# Substitutions in a minibinder against FliW

The target is the flagellar assembly factor FliW.

Target sequence: MIIQTKYHGEVKIKEEQMINFSNGIPGFLDQKQFVILPLSEESPFLVLQSLKNAELGFIVSSPFLFFNQYEFDLDETVVEILEVEDANDVEVMVILTMESSIEKTTANLRAPIIVNRKNMKAKQVILHDSAYHTKHLLEVASSC

Starting binder: SPWRFRRDLAMIVKPLRQLLERVPKMNPAFRAIARRAIEMIEGGASADELRRLAEELRREIERETDEMQRLNGFLILQMIEDAARKME

Backbone model:
Amino acid sequence: MIIQTKYHGEVKIKEEQMINFSNGIPGFLDQKQFVILPLSEESPFLVLQSLKNAELGFIVSSPFLFFNQYEFDLDETVVEILEVEDANDVEVMVILTMESSIEKTTANLRAPIIVNRKNMKAKQVILHDSAYHTKHLLEVASSC
Amino acid sequence: SPWRFRRDLAMIVKPLRQLLERVPKMNPAFRAIARRAIEMIEGGASADELRRLAEELRREIERETDEMQRLNGFLILQMIEDAARKME
């Protein structure tokens, strides 16, 4: 199928690439279908792109690329909703707020996006009991 | 809990492979060093050998002016240095 995207204009995707957020994303509850696209061929960053709204694309990345100490327990309710059978099928992403420089870019470590790669079901969860916040500067060796 | 998620330090080469796949237009020197790192880690290279490779990468990063390519370099550097510490 062909979709309109925020950063890449018109893009052809396969149906098996579609990620389903059955409850949408907080703030966008009517947006349930997304695809992951690379931000560019030179970048480790990805875009979580809405299939129905071209202007809705979140810049995302694995938090584990940038935050050595990041860890959390996934609530059993979320495991059941996403039908997770093996932790190795789970991909974790966080939304980035991209600034003019990498040194000012922040990650929302409080609200990771959980994707079950086996069935392509996803949910953004809130880590209510953690010390994480919505704007953590990226931790990259020697970039400071 | 079997549902605890964190950086997987037991599979050191996996992040390197993933980064190489994700960034097809990576600086060629960084890509070559990352591939060498994978081979060295899987071949049982010493911490000192990995640190020498990290020094080579650091010099290549210093020559790079593009911010995104420098980020790719620093991510690879961090993974090599983590591997070296684990070999000690």

All structures and binding effects here are inferred by computation, not observed experimentally.

## Candidate 1

The Trp3Ile substitution is predicted to spare affinity for the target. In the binder's N-terminal loop, isoleucine keeps the backbone hydrogen bond to target Leu74 and still touches Val79, Val84 and Ala87, giving up Asp86. A smaller hydrophobic side chain apparently suffices. The starting design remains the reference.

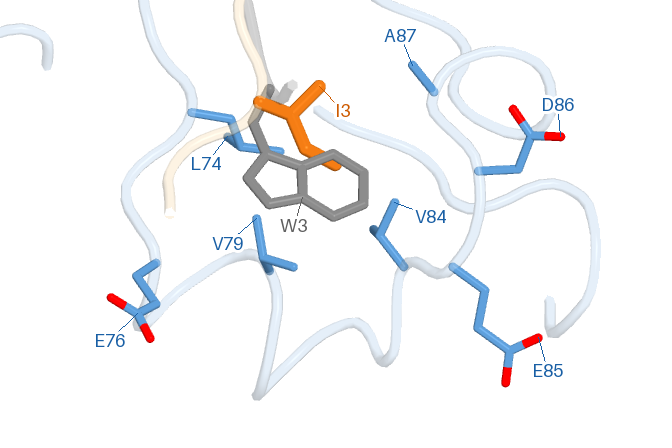
Trp3Ile near target Leu74, Val79, Val84 and Ala87, with the old side chain gray, the new one orange and target residues blue. In every panel, a dashed line is a polar contact in that particular model; some don't hold up in repeat predictions, and the text doesn't count them.

## Candidate 2

With Phe5Asp and Arg22Glu, predicted binding appears diminished. Binder Phe5 lay among target Phe72, Leu74, Ala87, Val90 and Val92, with a backbone hydrogen bond to Phe72. Aspartate holds no lasting contact, and neighbouring Trp3 loses much of its grip. In helix 1, Glu22 brings a like charge near target Glu91. Either mismatch could be responsible, and neither substitution is kept.

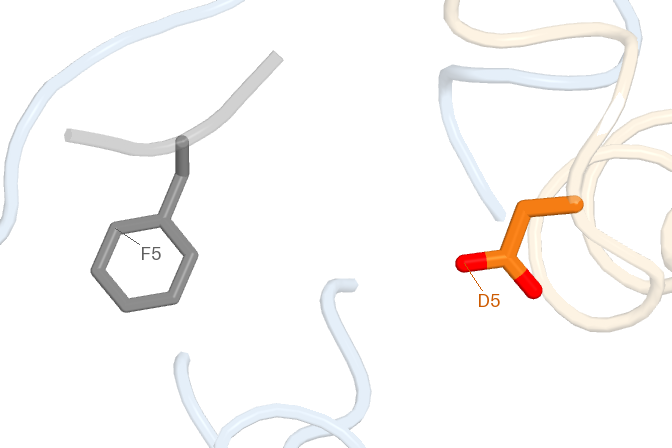
Phe5Asp, with the old binder overlaid on the new pose.

## Candidate 3

Flagging Lys25Glu — probably looser than the reference in the model. This binder loop residue keeps its backbone hydrogen bond to target Glu41, but loses the salt bridge with it and puts a negative charge beside Glu42. The acidic target loop seems to disfavor another acid, so Lys25 stays.

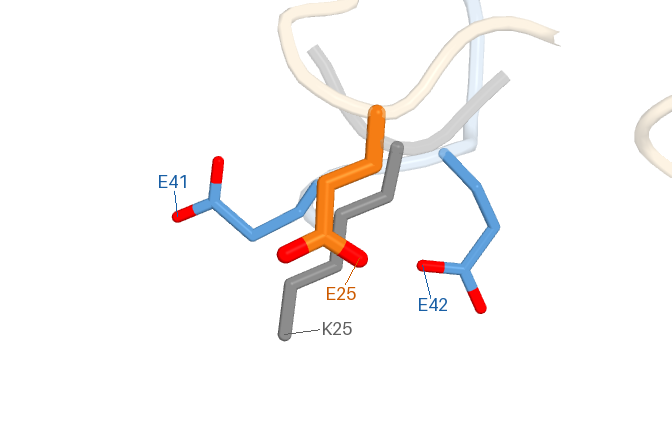
Lys25Glu beside target Glu41 and Glu42.

## Candidate 4

Together, Arg4Val and Arg22Gln are predicted to leave affinity about the same. Binder Val4 touches target Glu71 but forfeits the arginine's salt bridges to Glu71 and Asp73, while Gln22 still rests against target Leu46. Neither positive charge looks essential. The reference is unchanged.

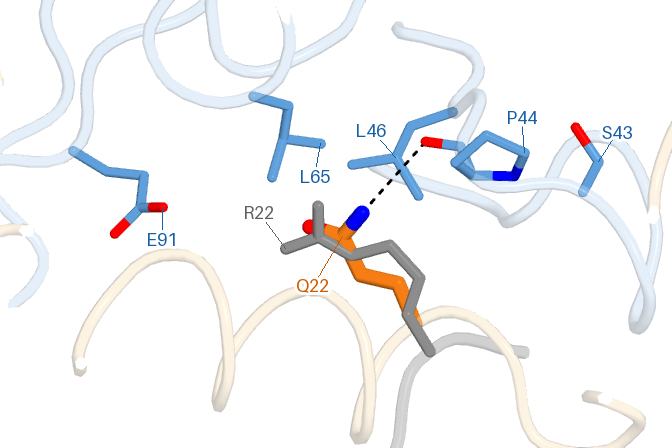
Arg22Gln with target Pro44, Leu46, Leu65 and Glu91.

## Candidate 5

In the presence of Phe5Thr and Leu75Lys, predicted binding appears sharply diminished. The complex cannot be placed reliably, so the new contacts are unknown. Binder Phe5 filled the hydrophobic pocket by target Phe72, and Leu75, in helix 4, met target Pro44, Leu65 and Phe66. Polar replacements plausibly suit neither site, though their effects cannot be separated. Both are dropped.

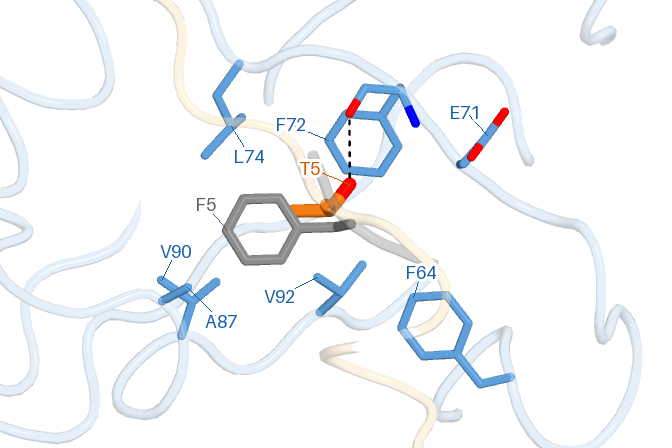
Phe5Thr with target Phe72, Leu74, Ala87, Val90 and Val92.

## Candidate 6

Flagging Leu19Phe — probably indistinguishable from the reference in predicted affinity. In helix 1, leucine only grazed target Pro44, whereas the larger ring reaches both Pro44 and Leu65. Binder Met68 meanwhile loses Pro44, which may offset the gain. Leu19 stays.

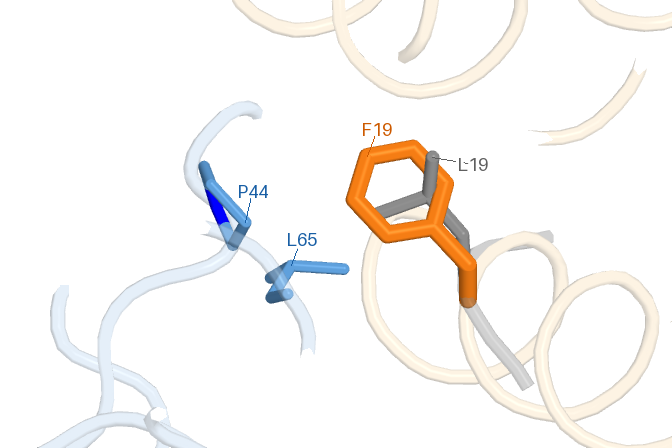
Leu19Phe next to target Pro44 and Leu65.

## Candidate 7

The Phe74Lys and Gln78Asp pair is predicted to boost affinity. Both lie in helix 4, facing the target's C-terminal tail. Position 74 shifts from target Ser142 to Val140, Asp78 stays as peripheral as the glutamine was, and binder Met79 gains contact with target Leu65. These modest changes do not clearly explain the gain or assign it to either substitution. This candidate becomes the reference.

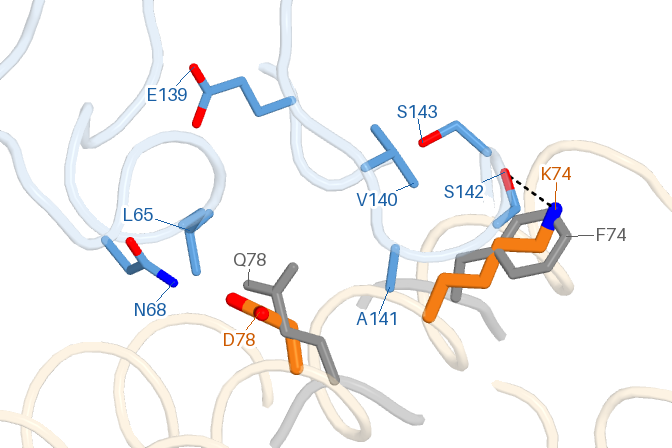
Phe74Lys and Gln78Asp with target Leu65, Asn68 and the stretch from Glu139 to Ser143.

## Candidate 8

With Arg4Asn and Arg7Thr, modelled binding appears diminished. Binder Asn4 trades salt bridges for hydrogen bonds to target Glu71 and Asp73. Arg7, in the same loop, lay against target Phe64 and Asn68 and bonded to the Phe64 backbone, but threonine scarcely reaches either. Since position 4 tolerated valine, the short Thr7 is the likelier cause, although it is not isolated. Neither is kept.

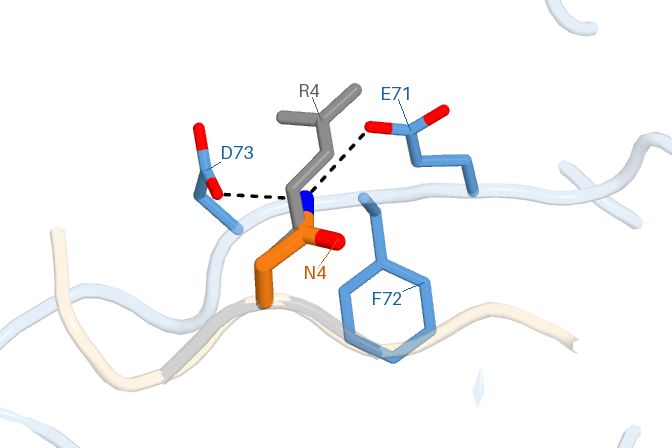
Arg4Asn beside target Glu71, Phe72 and Asp73.

## Candidate 9

Flagging Arg4Met — probably level with the reference in the model. Methionine lies along target Phe72 and Asp73 without the salt bridges, and binder Ser1 picks up a hydrogen bond to Asp73. Charge again seems optional here. The reference stands.

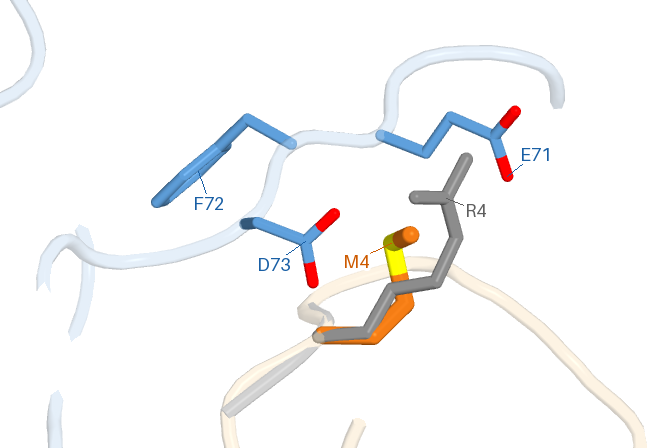
Arg4Met beside target Glu71, Phe72 and Asp73.

## Candidate 10

The Arg4Gln substitution is expected to spare affinity. Glutamine only brushes target Glu71, Phe72 and Asp73, which suggests that the arginine's salt bridges add little, perhaps because water competes for the charges. Arg4 is retained.

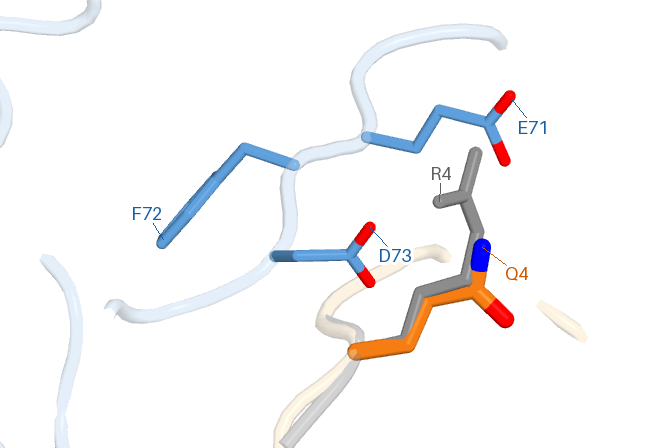
Arg4Gln near target Glu71, Phe72 and Asp73.

## Candidate 11

In the presence of Phe5His, predicted binding appears greatly diminished. Histidine keeps no stable hold on the pocket around target Phe72, Leu74 and Val90, and the flanking binder residues Arg4 and Arg6 lose contact with Glu71. This lone substitution suggests that Phe5 anchors the loop, and that a smaller, polar ring cannot replace it. Phe5 stays.

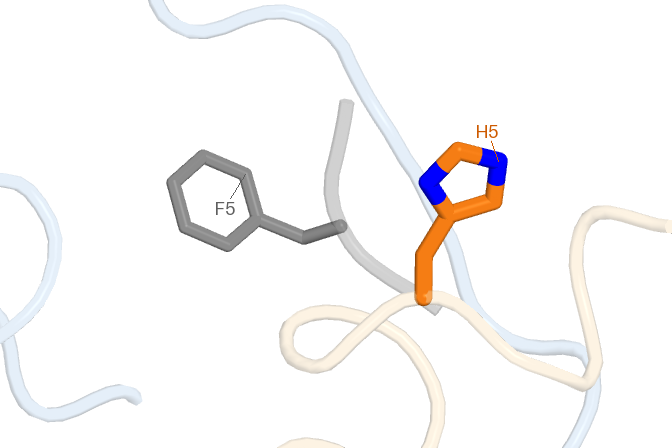
Phe5His, with the old binder superimposed on the new pose.

## Candidate 12

Flagging Arg7Leu with Met79Leu — probably tighter than the reference, as modelled. Binder Leu7 gives up the hydrogen bond to the target Phe64 backbone but keeps contact with Phe64 and Asn68. In helix 4, Leu79 draws back from target Leu65, while binder Leu19 moves from Pro44 onto Leu65 and Asp78 bonds to the target Ala141 backbone. Leucine may suit the Phe64 surface better than a charged residue, but the credit belongs to the pair. Both enter the reference.

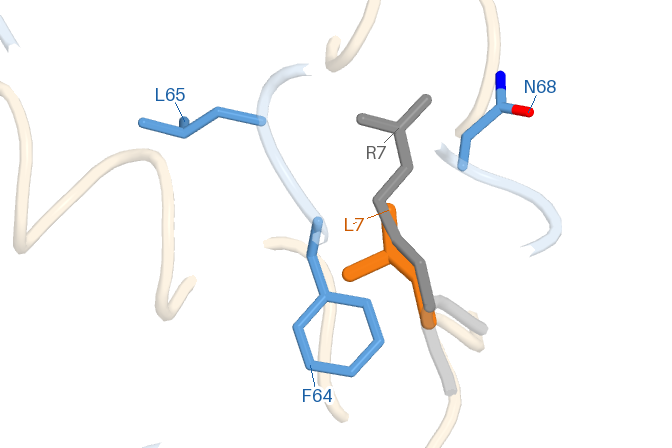
Arg7Leu with target Phe64, Leu65 and Asn68.

## Candidate 13

Combined, Arg6Leu and Leu7Phe are predicted to compromise affinity. Binder Leu6 still touches target Glu71 but loses the salt bridge arginine makes in the reference. Phe7 keeps Asn68 and loses Phe64, which binder Met11 now contacts. As with threonine, losing Phe64 at position 7 accompanies a decline, though position 6 may contribute. Both are discarded.

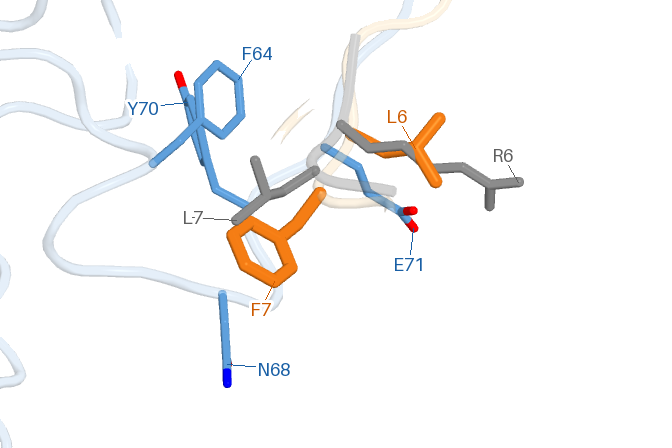
Arg6Leu and Leu7Phe with target Phe64, Asn68, Tyr70 and Glu71.

## Candidate 14

With Arg22Tyr, computed binding appears unaffected. In the reference, binder Arg22 pairs with target Glu91 but also sits near the like-charged Arg117. Tyrosine hydrogen-bonds to both, keeps Leu46 and adds Ile36. The lost salt bridge may balance the new contacts and relieved repulsion. Arg22 stays.

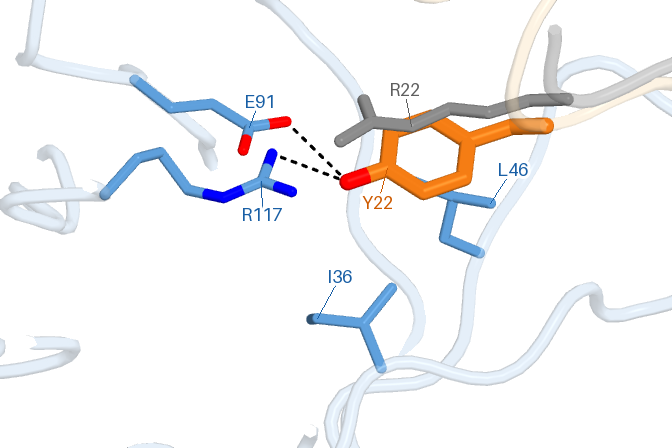
Arg22Tyr among target Ile36, Leu46, Glu91 and Arg117.

## Candidate 15

Flagging Pro15Leu — probably tighter than the reference by prediction. In helix 1, proline hardly reached target Leu65, whereas leucine sits against both Phe64 and Leu65. Binder Phe5 gains target Val92, Met11 gains Phe64 and Asp82 hydrogen-bonds to Asn68, although Arg6 loses its salt bridge. Fuller cover of the hydrophobic patch is the likely benefit, and removing proline may also steady the helix. This becomes the reference.

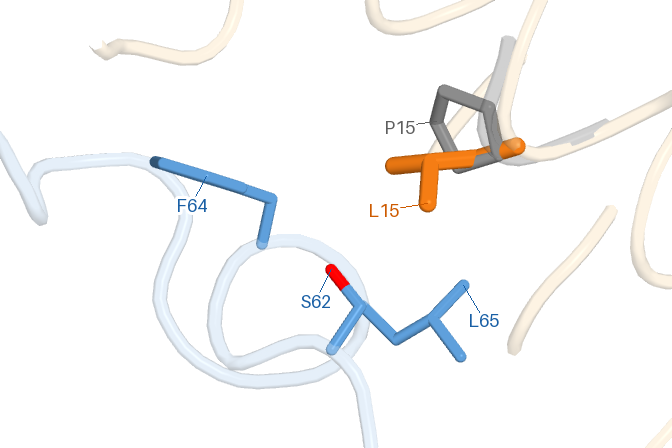
Pro15Leu with target Ser62, Phe64 and Leu65.

## Candidate 16

The Pro24Met and Asp78Glu pair is predicted to spare affinity. In the loop after helix 1, Met24 adds a backbone hydrogen bond to target Glu41. Glu78 still touches target Ala141 but no longer bonds to its backbone, and binder Val23 and Met68 lose Ser43 and Pro44, respectively. Gains and losses may cancel. Neither substitution is adopted.

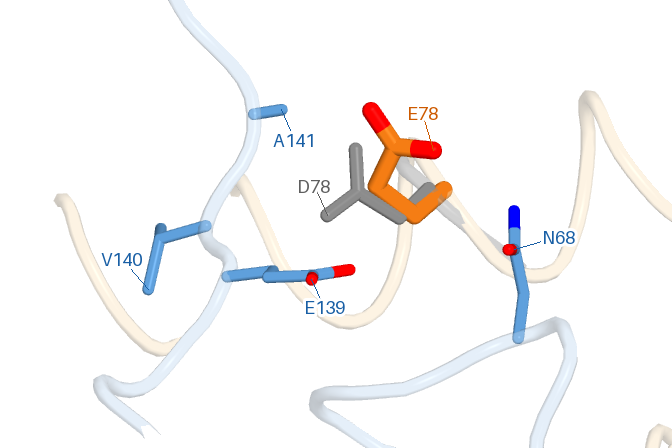
Asp78Glu with target Asn68, Glu139, Val140 and Ala141.

## Candidate 17

In the presence of Pro24Lys, modelled binding appears unaffected. Like methionine, lysine has the backbone NH that proline lacks, and a backbone hydrogen bond to target Glu41 appears. No salt bridge forms, however, and binder Val23 again loses target Ser43, possibly offsetting the new bond. Pro24 stays.

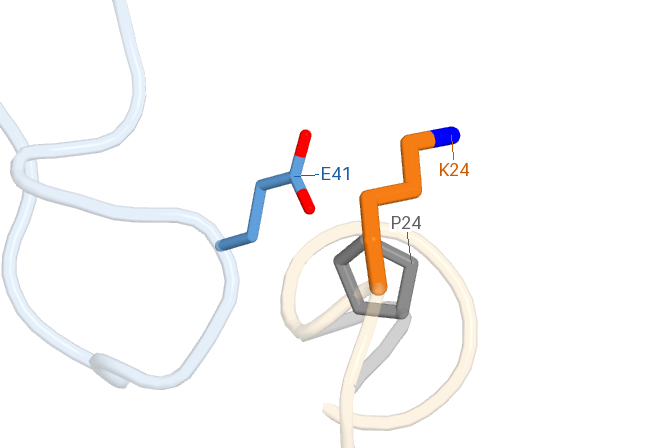
Pro24Lys beside target Glu41.

## Candidate 18

Flagging Met68Arg — probably indistinguishable from the reference in the model. In helix 4, methionine spread across target Glu42, Ser43, Pro44 and Phe45. Arginine keeps only Glu42, forming a salt bridge, and binder Leu71 loses target Ile102. The charge pair seems to compensate for the lost packing and no more. Met68 is retained.

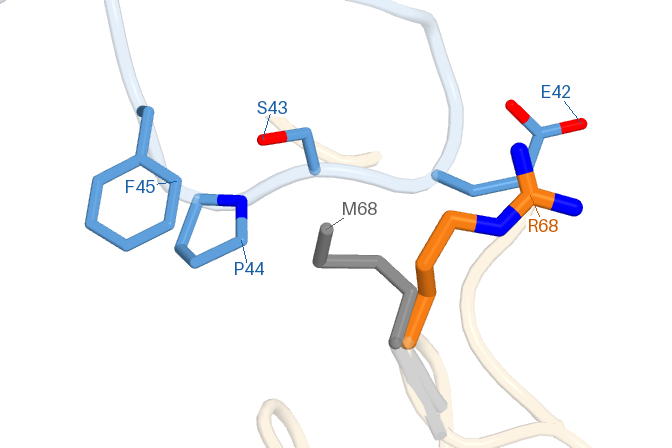
Met68Arg with target Glu42, Ser43, Pro44 and Phe45.

## What the predictions favor against FliW

The best design is candidate 15, carrying Arg7Leu, Pro15Leu, Phe74Lys, Gln78Asp and Met79Leu. It is predicted to bind far better than the starting design, with a confidently modelled interface.

Final binder: SPWRFRLDLAMIVKLLRQLLERVPKMNPAFRAIARRAIEMIEGGASADELRRLAEELRREIERETDEMQRLNGKLILDLIEDAARKME

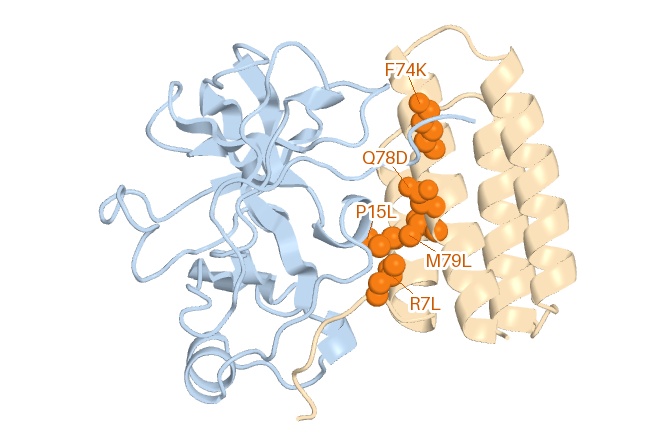
The final complex, with the target pale blue, the binder pale orange and side chains that differ from the start as orange spheres.

The predictions favor hydrophobic anchors with a more adaptable rim. The clearest anchor is binder Phe5, in the pocket of target Phe72, Leu74, Ala87, Val90 and Val92. Positions 3 and 5 also pair through their backbones with target Leu74 and Phe72, and position 3 accepts either tryptophan or isoleucine.

The target patch at Phe64 and Leu65 favors nonpolar cover from binder Leu7, Met11, Leu15 and Leu19, with Leu15 the only improvement isolated on its own. Helix 4 extends that cover through Leu75, on target Pro44, Leu65 and Phe66, and Leu71, on Pro44, Phe45, Ile102 and Val140. Binder Lys74 and Asp78 are favored as a pair along the target's tail.

At the rim, binder Lys25 suits the acidic target residues Glu41 and Glu42. Position 4 is permissive, position 22 accepts glutamine or tyrosine, position 24 methionine or lysine, and position 68 arginine. An extra hydrogen bond or salt bridge does not by itself ensure better predicted affinity.

The predictions argue most firmly against polar residues at binder position 5, and also against glutamate at 25. More tentatively, since each came with another substitution, they disfavor lysine at 75, glutamate at 22, leucine at 6, and side chains at 7 that lose touch with target Phe64.